The starting design is a 70-residue minibinder whose two helices lie against a largely helical face of its target, a sensor histidine kinase from Actinomyces.

Target sequence: MVIGEVIRHHRLQASAAEQERRHKLDQQRRLVVSELHDTVVRDLSHAVMIAEQARLADPHNARLNQELAAIITPVRTAVEQLRRSLKAMSATEGDDSLLLLAASPPPPLTDTIHTVQQTLAHRDAHLTTHGTNLLDNPSIGPGIRQQLVRIIAELINNAAKYTPPSSTATLTIETDNDTLECMCTNPIDPDQPTSTATSSQLGLIQAQQRVESLGGSLHITHTNDRWTTIFSIPLQPTSPMPTD

Starting binder: PSPRKERALLRALEASGEIAKKAMDLVTALQRVADAGGKDPELIAERDRARAEYRAAQSELQRAWREFMS

Structure prediction before any mutation:
């Protein structure tokens, strides 16, 4: 019956259009939830960072430090709850793998270090590294290790861009119990205009977002002749994570 | 995921942003009291107001999570 074939064809076309509409709506929901999650986790991590800095600024005031710790614990719990709930709401992790990763896997950190050292050597400058072997510790999960490589690569590429001739940038990695700490410091030319810092700000914003998504904190200090970035992350995926 | 759980998650995200803001306000108020020597009554009153607002934000967040988990 030709009429039955026509009806079936129209139903197949309508079903395909409805599936496409549903897929686009699901994509929009995921983007909204993901953006809200990143914004809120950043704000919660910032609140923990401010509270931890306040504790360090007055370390002998035991009453103040107890009250600040009482803020830190519930806020860290909220971060963990948000991370768990977002993972539970992410129904298509396989479909979103390219979107979540955003970029190709990073090169090994040793390759990036060599490239930065070659760049600096062209102007008689140096990169000194300490503790990079700590990233090879098998207790560090491979996902955390990949994010650490991305963060550290951004820091040392920034140092390669701004370290003056005949000077030394330094990368130091240390672990303390369940926390990894990293410092990258380089001299800067005090006569450079501030406009050269704009591209560094964009890369450092991305590095800060990665650190905060791992439950850590990143701090920048800047003098007339020295730039220093310090970050810390927790290494245990199941514990509430401090922000430093 | 159900539409009810999505709405509860969005409410919990909003409440989490509010608790972050109130936590930062409370940290600032605690520091001001400490910097002034712990005895300034106007700063103590500001701290007490900030603490009450933080506790209210905490309660709202707990309520939102109970709804999400139910």

On binder helix 1, Leu9, Leu13, Leu26 and Val27 cover a hydrophobic strip running from target Met89 past Leu82 to Ile71 and Leu68. Helix 2 adds the aromatic Tyr54, Trp65 and Phe68. Salt bridges join binder Glu6 to target Arg29 and binder Arg51 to target Glu67.

All structures and effects here come from computation, not from experiment. Each step is compared with the reference, the best design so far. Swaps come in pairs, so their individual roles can only be inferred.

Step 1 combines L9I and Y54R, and predicted binding is reduced. In the reference, Leu9 rests on target Met89 and Tyr54 on target Ile71. The variant cannot be placed reliably, but a charged arginine plausibly suits that nonpolar surface less well than a ring.

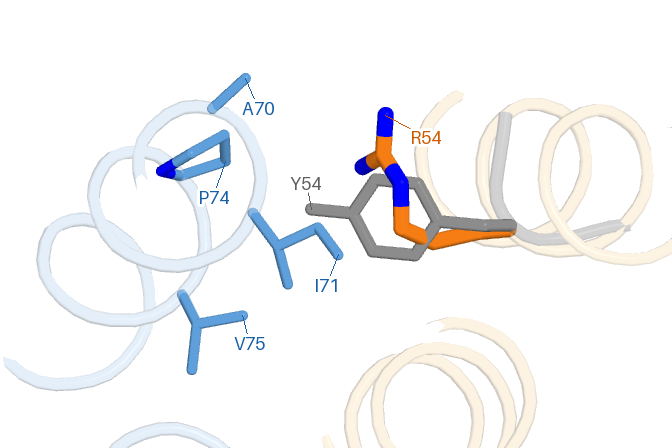
Y54R overlaid on the reference pose, with the old side chain gray, the new one orange, and target Ala70, Ile71, Pro74 and Val75 blue. Each close-up shows one of several predicted models, with close polar atoms joined by dashes; some don't hold up in repeat predictions, and the text doesn't count them.

With S16M and Y54L in step 2, the modelled interface deteriorates. Ser16 only grazes target Val40, Leu44 and Leu82. Methionine may overfill that space, or leucine may cover target Ile71 poorly; there is no dependable pose to decide between them.

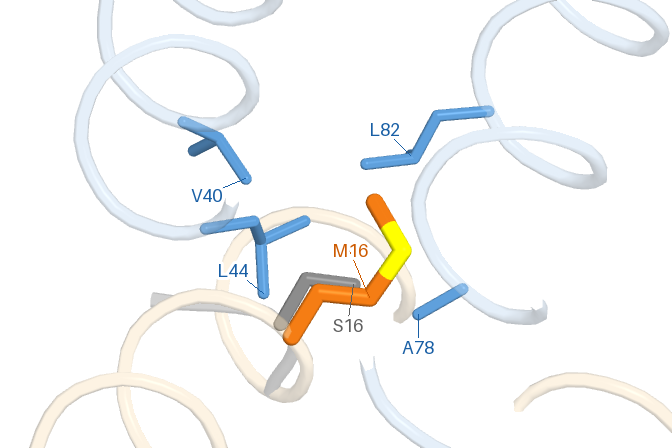
S16M on the reference pose, among target Val40, Leu44, Ala78 and Leu82.

Step 3, L10F with M24R on helix 1, is predicted to boost binding greatly. Leu10 hardly reaches target Val33 and Leu36, whereas Phe10 lies against both and against target Pro242, probably burying more nonpolar surface. Arg24 keeps methionine's contacts with target Ala47 and Ile50, presumably through its long stem, but loses target His46. Both swaps are carried forward.

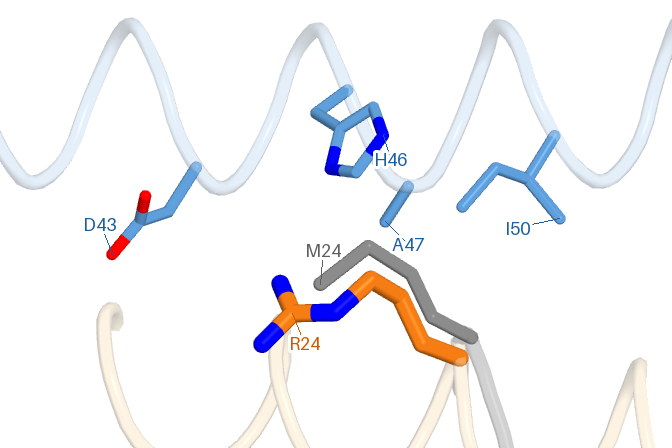
M24R beside target Asp43, His46, Ala47 and Ile50.

A20Y and L30P, in step 4, are expected to reduce affinity sharply. Ala20 sits against target Asp43 and Leu44, and Leu30 against target Glu67. The variant's placement is uncertain, and either swap could be responsible: tyrosine needs far more room, and proline tends to break helices.

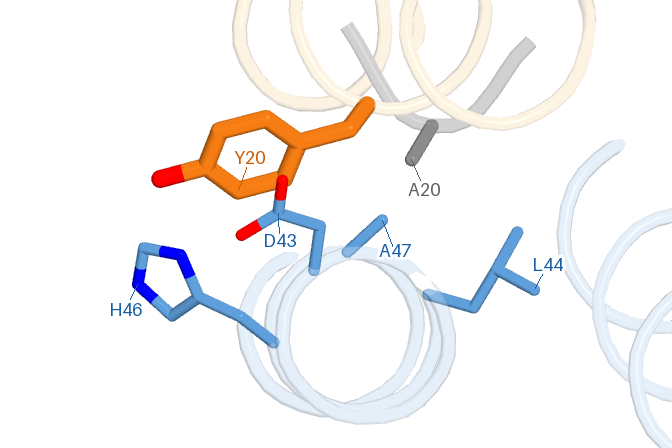
A20Y on the reference pose, with target Asp43, Leu44, His46 and Ala47.

Step 5 makes W65L and F68A, and predicted binding is greatly reduced. Trp65 covers target Gln81, Leu82 and Ser85, while Phe68 covers target Ser85 and Met89. No convincing complex forms without the two rings, suggesting that one or both anchor this end of helix 2.

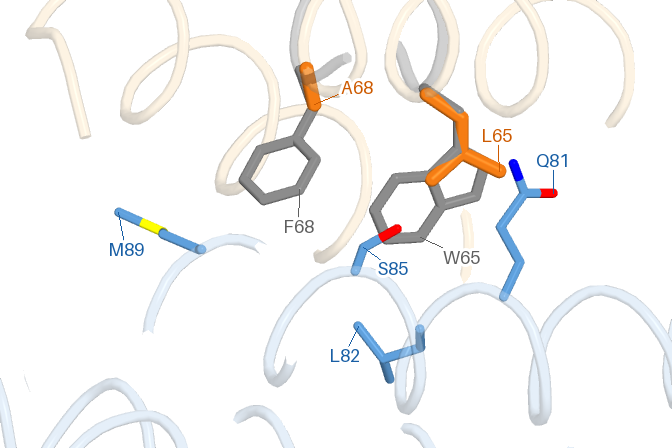
W65L and F68A on the reference pose, facing target Gln81, Leu82, Ser85 and Met89.

In step 6, S2N and L9I make the modelled interface deteriorate severely. Ser2, in the binder's opening loop, has a backbone hydrogen bond to target Glu93, which Asn2 merely brushes. Leu9 touches target Leu86 and Met89, but Ile9 keeps only the former. Isoleucine branches nearer the backbone, which may compromise both reach and helix stability.

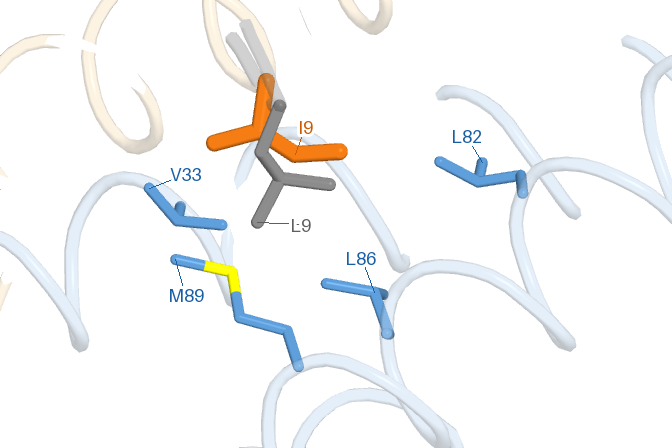
L9I among target Val33, Leu82, Leu86 and Met89.

K5L with A20E, step 7, is predicted to diminish binding strongly. Lys5 only skims target Met89, whereas Ala20 fits against target Asp43 and Leu44. No reliable pose emerges, though crowding and repulsion between glutamate and that aspartate are likely explanations.

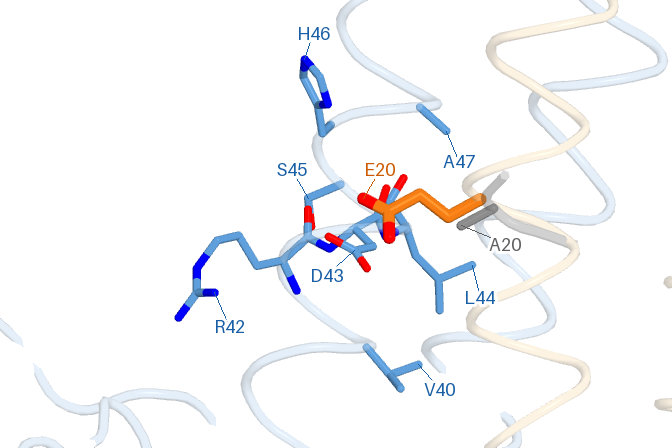
A20E on the reference pose, near target Val40, Asp43, Leu44 and Ala47.

Step 8 brings Q58L and L61Q to helix 2, and the modelled interface improves. Leu58 retains the contact with target Pro74, offering that nonpolar ring a nonpolar partner. Leu61 scarcely meets target Ala78, but Gln61 hydrogen-bonds to target Gln81. Binder Ile19 also gains contact with target Leu44. Any of these may help, and the variant becomes the reference.

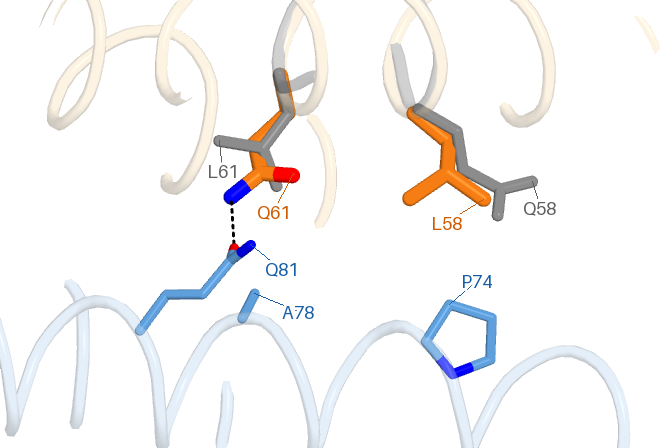
L61Q and Q58L with target Pro74, Ala78 and Gln81, the old binder overlaid on the new pose.

For A20Y and Q31Y in step 9, predicted binding is much reduced. Ala20 and Gln31 normally meet target Asp43 and Leu44, and target Ala54, respectively; the tyrosines cannot be located with confidence. A larger residue at binder position 20 again accompanies a large loss, which suggests that space there is tight.

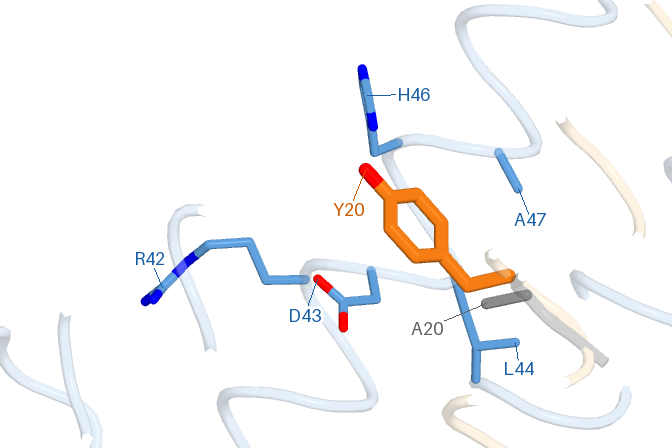
A20Y on the reference pose, alongside target Arg42, Asp43, Leu44, His46 and Ala47.

Step 10, P1V with Q61Y, leaves predicted binding essentially unchanged. Val1 keeps target Met89 and adds target Thr92 and Glu93, with a backbone hydrogen bond to the latter. Tyr61 preserves the bond to target Gln81 and reaches target Ala78 and Leu82. Binder Leu9 and Ser16 gain contacts too, but Glu6 approaches the like-charged target Asp26, and Tyr54 loses a hydrogen bond to the backbone of target Ile71. Gains and losses may cancel, and neither swap is kept.

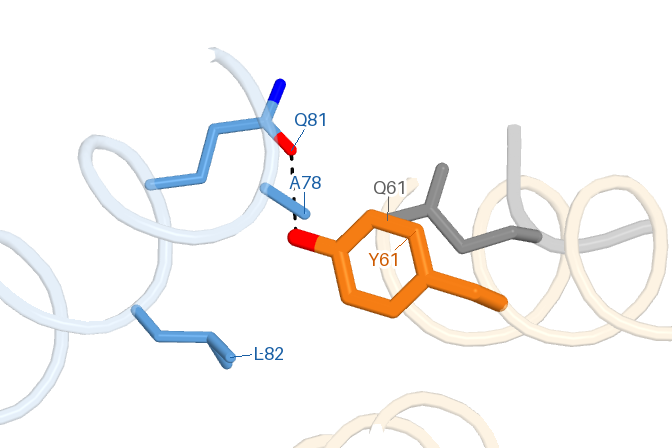
Q61Y next to target Ala78, Gln81 and Leu82.

S16E and A34I follow in step 11 and are expected to reduce affinity greatly. Ser16 now rests on target Leu82, while Ala34 is at the fringe, near target Asp58, Asn61 and Leu64. The variant's pose is unreliable, but burying glutamate in hydrophobic surroundings would be costly.

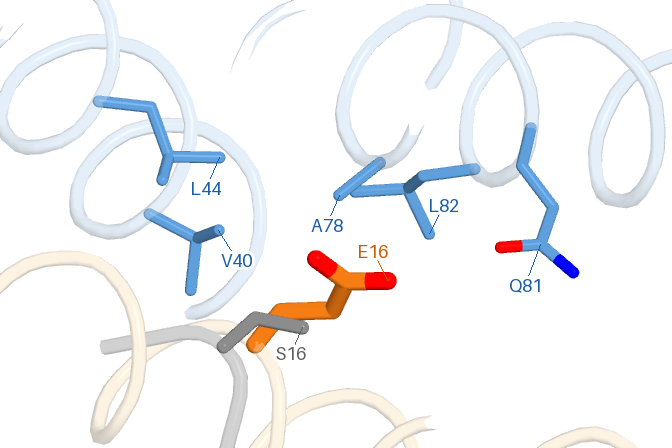
S16E amid target Val40, Leu44, Ala78, Gln81 and Leu82.

After P1M and Y54F in step 12, the modelled interface is about as good as before. Met1, like proline, touches target Met89. Phe54 gives up the hydrogen bond to target Ile71 but still lies against it and adds target Pro74 and Val75, while Phe68 loses target Ser85. The ring at binder position 54 seems to matter more than its hydroxyl. The reference stays.

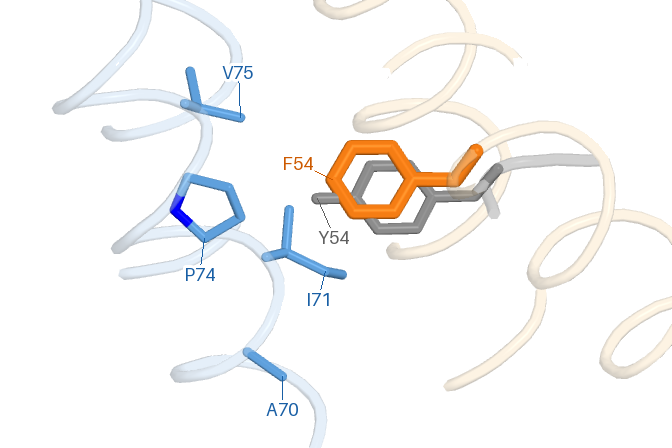
Y54F against target Ala70, Ile71, Pro74 and Val75.

Step 13 pairs A23L with R24H, and the modelled interface deteriorates markedly. Leu23 presses on target Ala47, Ile71 and Val75, which alanine only grazes, and also on target Val48. His24 keeps target Ile50 but loses Ala47. Although Tyr54 gains target Val75, Val27 loses target Ile50 and Phe68 loses target Met89. Extra bulk may wedge the helices apart, or histidine may lack arginine's reach.

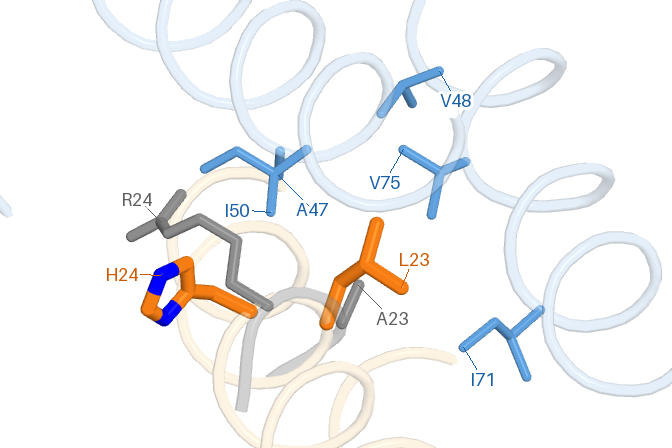
A23L and R24H with target Ala47, Val48, Ile50, Ile71 and Val75, the old binder overlaid on the new pose.

A12L and I19L, on helix 1 in step 14, are expected to enhance affinity. Ala12 has no consistent partner, whereas Leu12 reaches target Leu82. Leu19 keeps target Leu44 and adds Val75. Meanwhile, Tyr54 shifts its hydrogen bond from the backbone of target Ile71 to that of Ala70, and Trp65 loses target Ser85. Fuller coverage of the hydrophobic strip probably explains the gain, and both swaps are kept.

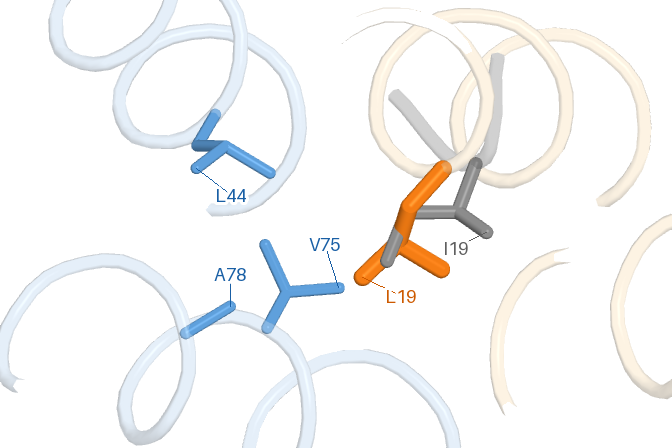
I19L near target Leu44, Val75 and Ala78.

In step 15, K5V and L26F make little difference to predicted binding. Val5 meets target Met89 as lysine does, and Phe26 meets target Ile71 as leucine does. Neither finds a new partner, and the reference stands.

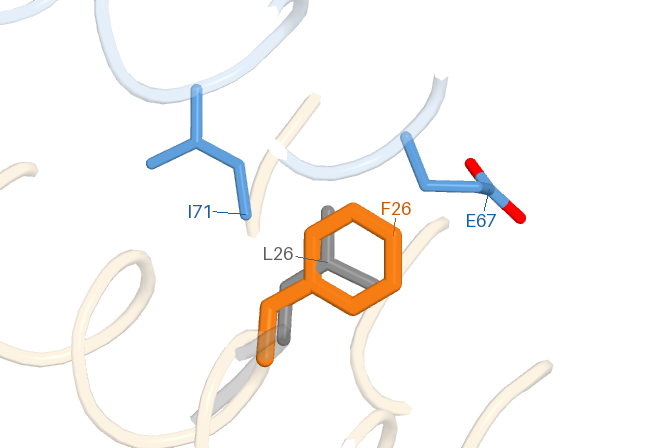
L26F beside target Glu67 and Ile71.

Step 16 introduces S2K and L58F, with predicted binding about unchanged. Ser2 has no stable contact in this reference, and Lys2 only brushes target Glu93, forming no salt bridge. Phe58 takes over leucine's contact with target Pro74. Neither swap is retained.

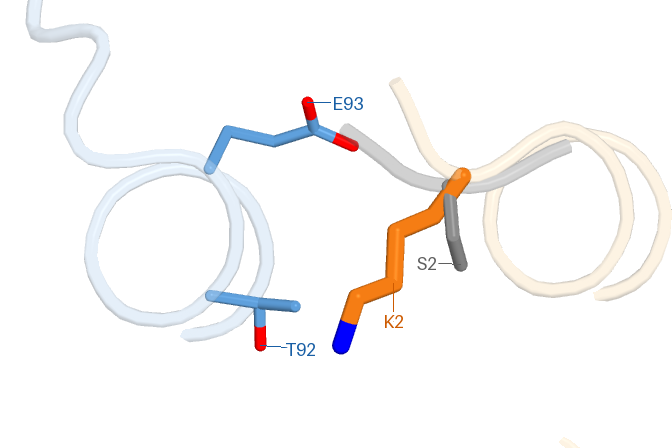
S2K near target Thr92 and Glu93.

The best design overall is that of step 14, carrying L10F, A12L, I19L, M24R, Q58L and L61Q. Its interface is modelled with confidence, and predicted binding is greatly improved over the start.

Final binder: PSPRKERALFRLLEASGELAKKARDLVTALQRVADAGGKDPELIAERDRARAEYRAALSEQQRAWREFMS

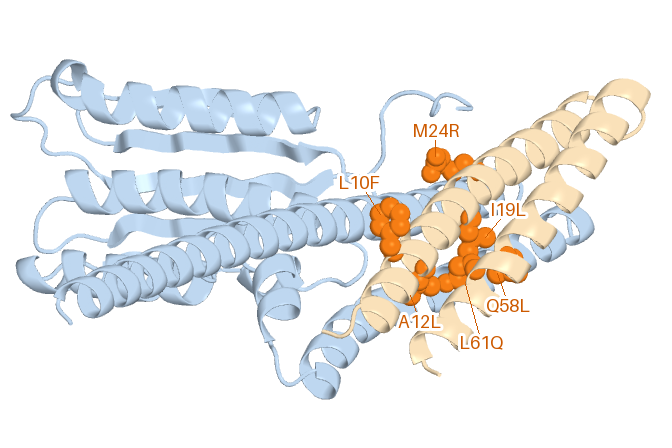
The whole final complex, with the target pale blue, the binder pale orange, and side chains that differ from the start as orange spheres.

Against this target, the predictions favor a continuous hydrophobic face on binder helix 1: Leu9 on target Met89, Phe10 on target Leu36, Leu12 and Leu13 on target Leu82, and Leu19 between target Leu44 and Val75, extended by binder Leu26 and Val27. A long side chain such as Arg24 suits target Ala47 and Ile50. On helix 2 they favor rings at 54, 65 and 68, a nonpolar residue at 58, and a hydrogen-bond partner for target Gln81 at 61. Binder Glu6 and Arg51 supply the flanking salt bridges, while positions 1, 5 and 26 appear to allow some variation.

With the caution that paired swaps require, the predictions also favor keeping binder positions 16, 20 and 23 small. They argue against glutamate at 16 or 20, isoleucine at 9, proline within helix 1, and removing the rings from helix 2.